Scientist: The surface this binder covers lies on DNA polymerase subunit beta from a Phycisphaerae bacterium, and combines a helical stretch with nearby strand and loop residues.

The target sequence is: MRTIEGLYDSKQIEHFCRRWSVVQLSLFGSVTRDDFLPESDVDVLVRFAPGRTLTLDSYTTMREELSALFAGREIDLVEEGRLADPYRRYEILRTREVIYGR

The starting binder, a 94-residue miniprotein, is: MSKEEALSELKLVVKNNKALVKFFKKGDPGIKAKKSEMMYNFNREENEEILEILKEHEVDEEIRKELKELDKLEGEVEKAYKKAKRKAEELEAQ

The predicted pose of the binder on its target:
Amino acid sequence: MRTIEGLYDSKQIEHFCRRWSVVQLSLFGSVTRDDFLPESDVDVLVRFAPGRTLTLDSYTTMREELSALFAGREIDLVEEGRLADPYRRYEILRTREVIYGR
Amino acid sequence: MSKEEALSELKLVVKNNKALVKFFKKGDPGIKAKKSEMMYNFNREENEEILEILKEHEVDEEIRKELKELDKLEGEVEKAYKKAKRKAEELEAQ
Repeated sequence: MRTIEGLYDSKQIEHFCRRWSVVQLSLFGSVTRDDFLPESDVDVLVRFAPGRTLTLDSYTTMREELSALFAGREIDLVEEGRLADPYRRYEILRTREVIYGR
Repeated sequence: MSKEEALSELKLVVKNNKALVKFFKKGDPGIKAKKSEMMYNFNREENEEILEILKEHEVDEEIRKELKELDKLEGEVEKAYKKAKRKAEELEAQ
């Protein structure tokens, strides 16, 4: 089953990223692997344009909007600039699939 | 890429190098020497990428300050990495 290409609409993702000043949006974790299940969360990594970062309010709203874009799935939203642990950061960046931006 | 975007990415690269120095100095016995090497090389590639991007931009005082910090950190990362790798190799040889 090809889970990534059927999971979202590219135009909707582009609109989301432009609204929130996201310059790159990637999927990582189980959604990029064969062990992705119907009940699995979608792990989303975002990189913002300069001067923007997640707040409690923006985190909550963005997560809800992304959930709607991924068929109601639970979203684990991560800001690239806040990845503090070098091991986790390396593993995410090595295995991610970029679906918007560069 | 705009100069503002390039500077923002450079600052992130500097921050990531600082975290990597701390990570290697702390040492994690669960991290094999090969994995440490992969992380080190990945970081070097990221540093090289931002330096390549910056060749297309004027280097003002703010960028110069960050580049000086990155150069210093690259030395610190390498030193910490070599120590962490050597320790991991010793454990693996047991």

How does it sit there?

Colleague: Its first helix runs past the target's Arg47, Pro50, Gly81 and Pro86, and its second covers the target's Tyr87, Tyr90 and Leu93. All structures and binding effects here are model predictions, so experiments might show otherwise.

Scientist: The first trial edits the binder with L12Y+E46D. What happens?

Colleague: Predicted affinity decreases sharply. Leu12, in the first helix, only grazes the target's Glu80 and Gly81, while tyrosine presses against both and hydrogen-bonds to the Glu80 backbone and Arg89. In the second helix, the shorter Asp46 keeps the salt bridge to the target's Arg89. These contacts don't explain the loss.

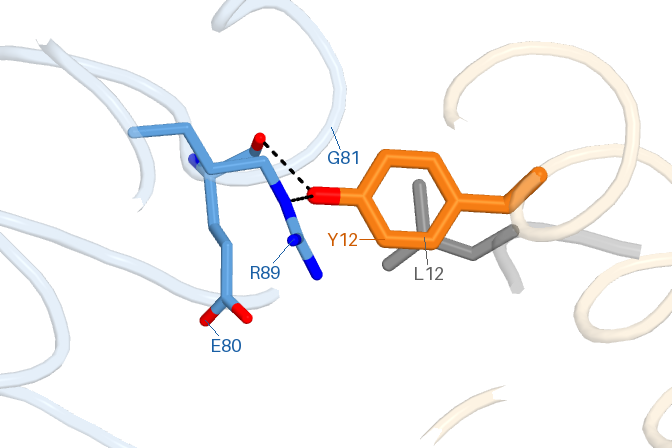
L12Y beside target Glu80, Gly81 and Arg89, with the old side chain gray, the new one orange and target residues blue. In every panel, a dashed line is a polar contact in that particular model; the description keeps to bonds found in a majority of the models.

Scientist: What about L12E+F42L?

Colleague: The modelled interaction gets weaker. Glu12 just brushes the target's Gly81. In the second helix, Phe42 lies against the target's Tyr90 and Leu93, but leucine reaches only Tyr90. Reduced nonpolar contact may contribute, although neighboring contacts shift too.

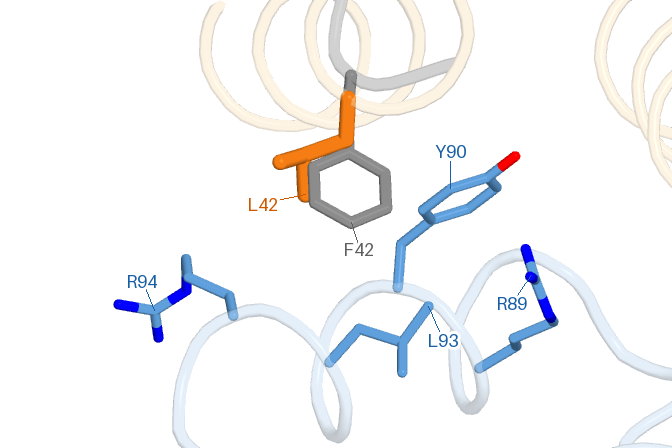
F42L with target Arg89, Tyr90, Leu93 and Arg94.

Scientist: And F42V+D60N?

Colleague: The pair is predicted to be severely damaging, with no reliable placement of the binder. Asp60 is a loop residue without lasting target contact, so I suspect the short valine, though that edit isn't isolated.

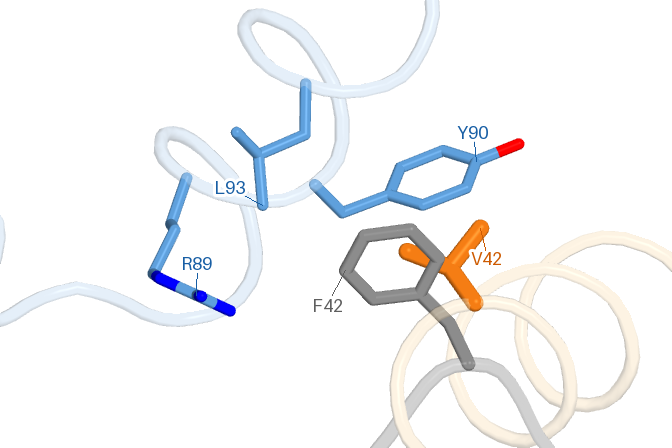
F42V with target Arg89, Tyr90 and Leu93.

Scientist: How does E4A+A19N+M38A fare?

Colleague: Predicted affinity increases, and this becomes the working design. In the first helix, Ala19 skims the target's Ala84 and Pro86, whereas asparagine's amide hydrogen-bonds to the Ala84 backbone. Position 4 stays at the fringe of the target's Pro50, and trimming Met38 in the second helix leaves only slight contact with the target's Tyr90. The hydrogen bond is a plausible benefit, but the three edits share the credit.

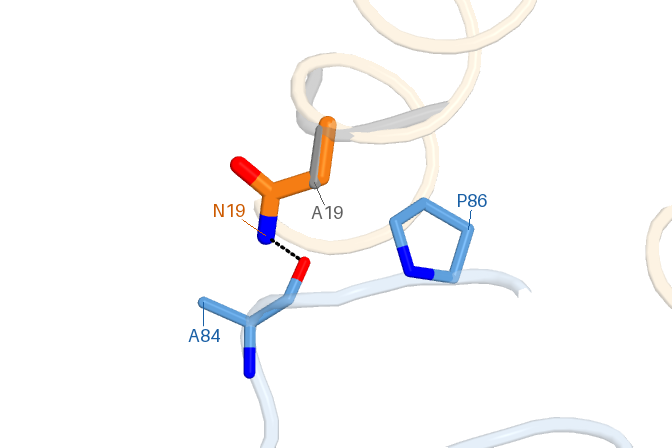
A19N with target Ala84 and Pro86.

Scientist: On that background, what does S8W+F23Y+F42W do?

Colleague: It is predicted to be tolerated, with little change, so the working design stays. In the first helix, Trp8 extends serine's contact with the target's Pro50 to Gly51, and Tyr23 meets the target's Pro86 and Tyr87 as phenylalanine does. Trp42 adds the target's Arg94 to Tyr90 and Leu93. However, the binder's Glu9 loses its salt bridge to Arg47 and its Ile31 leaves Tyr87, so gains and losses may cancel.

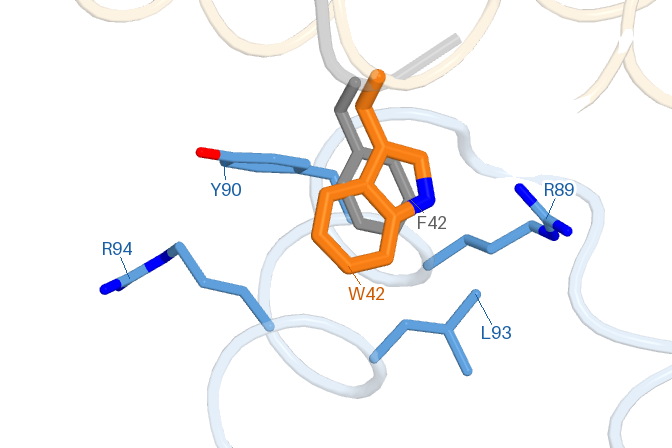
F42W with target Arg89, Tyr90, Leu93 and Arg94.

Scientist: What about K18A+N41E?

Colleague: Predicted affinity is essentially unchanged, and neither edit is kept. These positions, one in each helix, make no persistent target contact before or after, which probably explains the indifference.

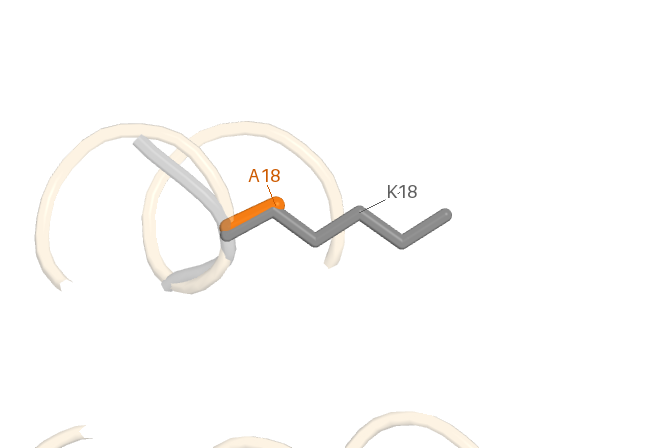
K18A, with no target residue near enough to draw.

Scientist: And I31V+F42L?

Colleague: The modelled interaction weakens. Val31, in the second helix, retains isoleucine's contact with the target's Tyr87, but Leu42 again misses the target's Leu93. The binder's Asn19 also loses its backbone hydrogen bond. Both trials with Leu42 decline, which casts suspicion on it without isolating it.

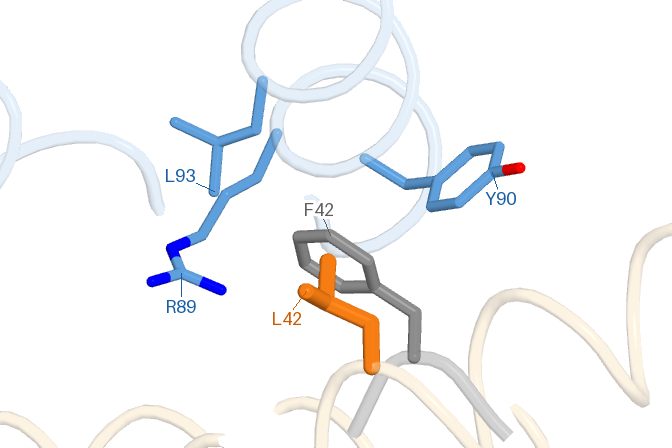
F42L with target Arg89, Tyr90 and Leu93.

Scientist: What comes of A38G+R44K?

Colleague: That is predicted to be damaging. Glycine, like alanine, hardly reaches the target's Tyr90, and position 44 stays off the target either way. The contacts offer no clear cause, but glycine's flexibility may destabilize the second helix.

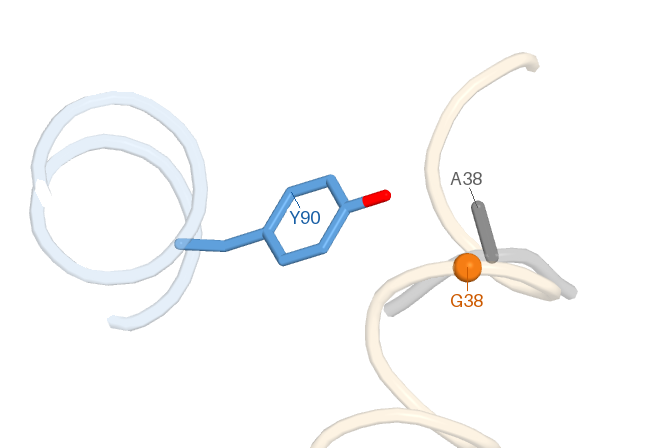
A38G with target Tyr90.

Scientist: How about E9Y+N16W+A38V?

Colleague: There is a large decrease in predicted affinity. In the first helix, Tyr9 trades glutamate's salt bridge with the target's Arg47 for a glancing contact. Trp16 meets the target's Glu80 as well as Arg89, which asparagine already touches, and Val38 settles against the target's Tyr90. The added bulk may fit poorly, or fail to repay the lost charge pairing.

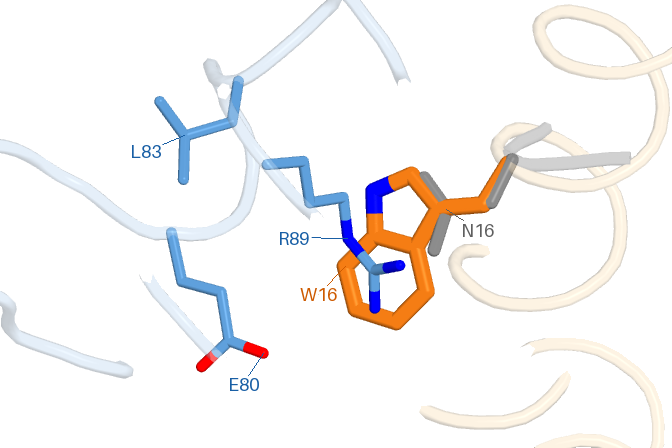
N16W with target Glu80, Leu83 and Arg89.

Scientist: And K15M+F42Y+E46G?

Colleague: The modelled interaction is weaker. Met15, in the first helix, rests against the target's Gly81 but cannot donate lysine's hydrogen bond to its backbone. Gly46 gives up the salt bridge to the target's Arg89, while Tyr42 preserves phenylalanine's contacts. The lost polar interactions are likely contributors.

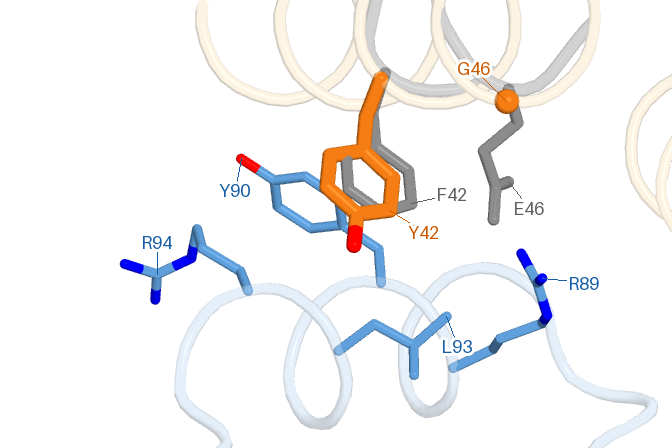
F42Y+E46G with target Arg89, Tyr90, Leu93 and Arg94.

Scientist: What does N16R+I31Y do?

Colleague: Predicted affinity decreases. Arg16 still lies against the target's Arg89, but now brings positive charges together, which may be unfavorable. Tyr31 loses isoleucine's contact with the target's Tyr87. The first helix also loses its salt bridge to the target's Arg47 and its hydrogen bond to Gly81.

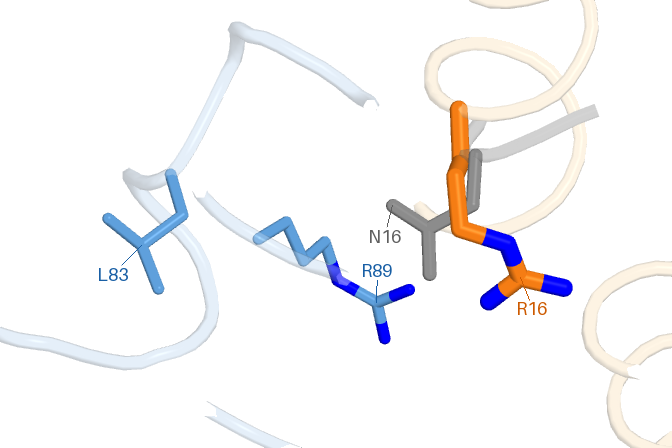
N16R with target Leu83 and Arg89.

Scientist: What about E9K+F42K?

Colleague: It is predicted to be highly damaging, and no bound arrangement emerges with confidence. As an inference from the working design, Lys9 would face the target's positive Arg47, and Lys42 would put a charge against its largely nonpolar Tyr90 and Leu93.

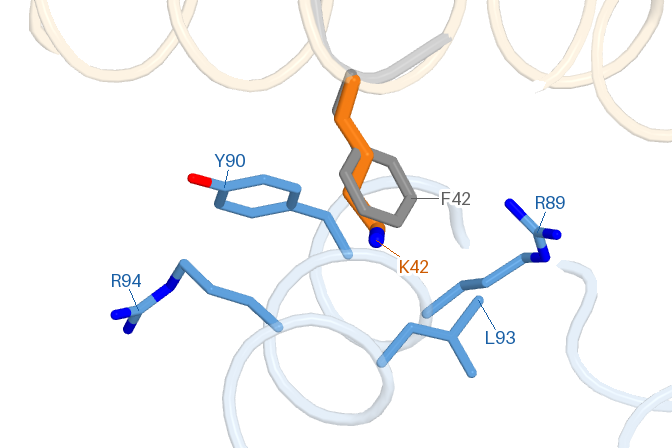
F42K, laid onto the earlier design's pose, with target Arg89, Tyr90, Leu93 and Arg94.

Scientist: And N16I+N19M?

Colleague: The modelled interaction loses strength. Ile16 keeps asparagine's contact with the target's Arg89, while Met19 leans on the target's Ala84 without the backbone hydrogen bond. Nonpolar side chains may be poor replacements for amides beside these polar groups.

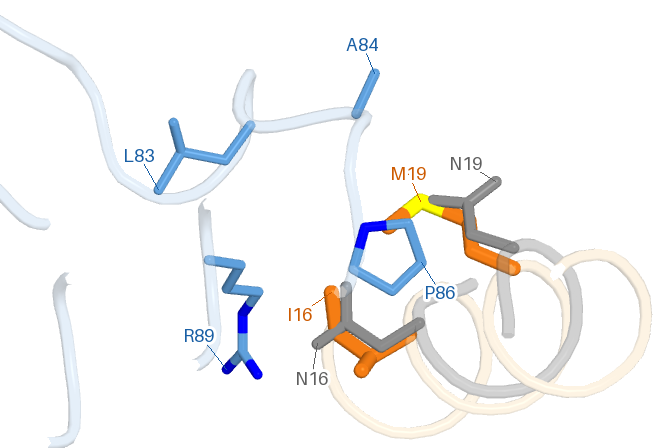
N16I+N19M with target Leu83, Ala84, Pro86 and Arg89.

Scientist: How does E9D+M39S turn out?

Colleague: Predicted affinity goes down. Aspartate keeps the charge but scarcely reaches the target's Arg47. Met39, in the second helix, spans the target's Pro86, Tyr87 and Tyr90, whereas serine meets only Tyr87. A long, flexible, nonpolar chain probably suits those rings better. Among other shifts, the binder's Asn19 loses its hydrogen bond.

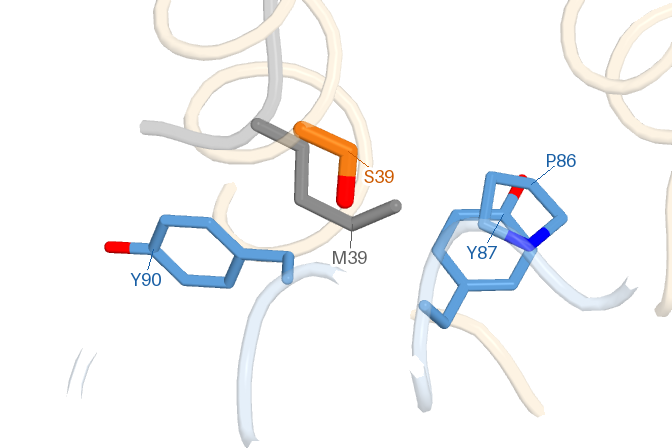
M39S with target Pro86, Tyr87 and Tyr90.

Scientist: What about I31T+F42Y?

Colleague: The combination is predicted to be damaging. Thr31 still meets the target's Tyr87, Tyr42 still covers its Tyr90 and Leu93, and the binder's Asn16 gains a hydrogen bond to Arg89. Partly burying new hydroxyls might carry a cost, but the contacts don't account for the result.

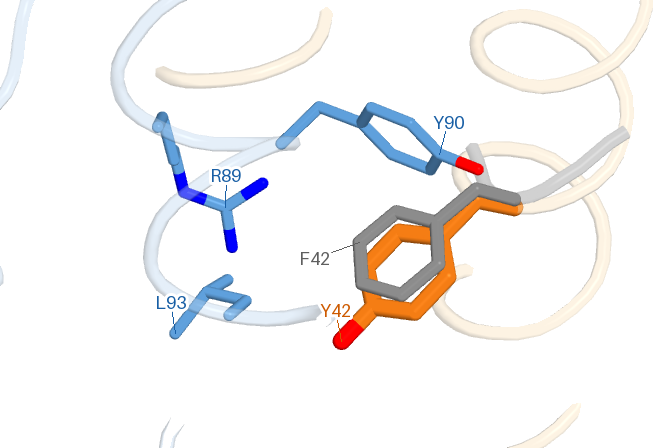
F42Y with target Arg89, Tyr90 and Leu93.

Scientist: And E5R+F42N?

Colleague: The modelled interaction holds about level, and the working design stays. In the first helix, Arg5 keeps glutamate's contact with the target's Pro50, adds Val23 and hydrogen-bonds to the Arg102 backbone, though it nears the like-charged Arg47. Asn42 retains the target's Tyr90 but not Leu93. The edits may offset each other, and a ring at 42 is apparently not indispensable.

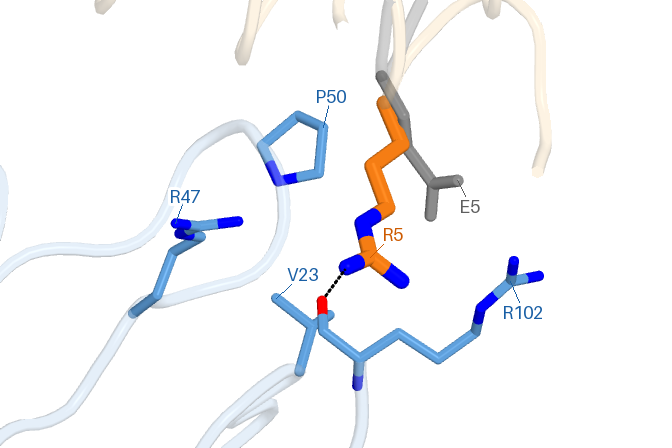
E5R with target Val23, Arg47, Pro50 and Arg102.

Scientist: What happens with E9P+I31R?

Colleague: This is predicted to be advantageous, and it becomes the working design. Pro9 replaces the salt bridge with close contact against the target's Arg47, while Arg31 leaves the target's Tyr87 and finds no lasting partner. The binder's Met1, Glu5 and Leu7 now meet the target's Arg102, Val23 and Pro50, respectively, though some contact with both target tyrosines is lost. Proline often bends helices and may reseat this end of the binder, but neither edit is tested alone.

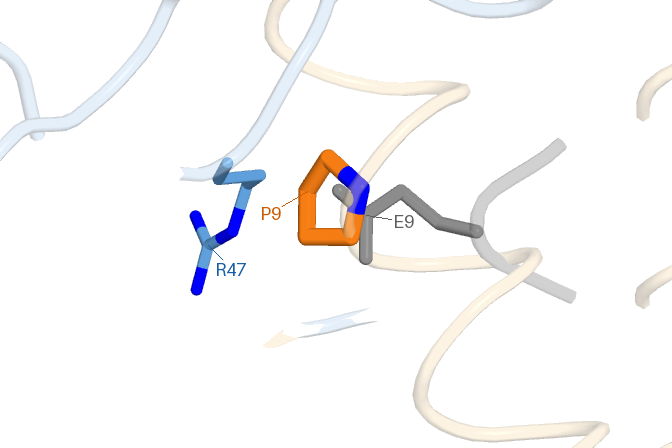
E9P with target Arg47.

Scientist: Which design is best overall?

Colleague: That one, carrying E4A+E9P+A19N+I31R+M38A. Its predicted affinity is far above the start's, and its interface is modelled with confidence.

Its sequence is: MSKAEALSPLKLVVKNNKNLVKFFKKGDPGRKAKKSEAMYNFNREENEEILEILKEHEVDEEIRKELKELDKLEGEVEKAYKKAKRKAEELEAQ

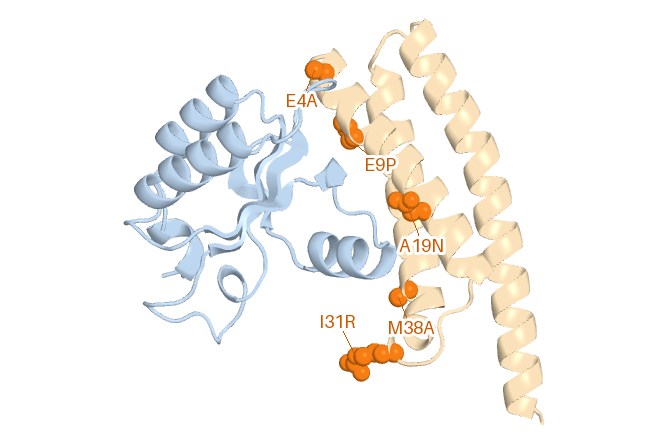
The final complex, with the target pale blue, the binder pale orange and side chains that differ from the start as orange spheres.

Scientist: So what does this target want from a binder?

Colleague: The predictions favor nonpolar cover over the target's Pro86, Tyr87, Tyr90 and Leu93, supplied by the binder's Leu20, Phe23, Met39 and Phe42, with Lys35 alongside Tyr87. They favor hydrogen-bond donors for the target's backbone, with Lys15 reaching Gly81 and Asn19 reaching Ala84. Beside the target's Arg89, they favor the binder's compact, polar Asn16 and acidic Glu46. Around the target's Arg47 and Pro50, close fit from the binder's Leu7, Ser8, Pro9 and Leu12 can serve without a salt bridge. Alanine suffices at binder position 38, and position 31 need not touch the target.

The predictions caution against lysine at binder positions 9 and 42, leucine, valine or tyrosine at 42, bulky replacements at 12 and 16, serine at 39, and glycine in the second helix. Since every trial combines edits, these preferences remain inferences, and added contacts alone do not ensure stronger predicted binding.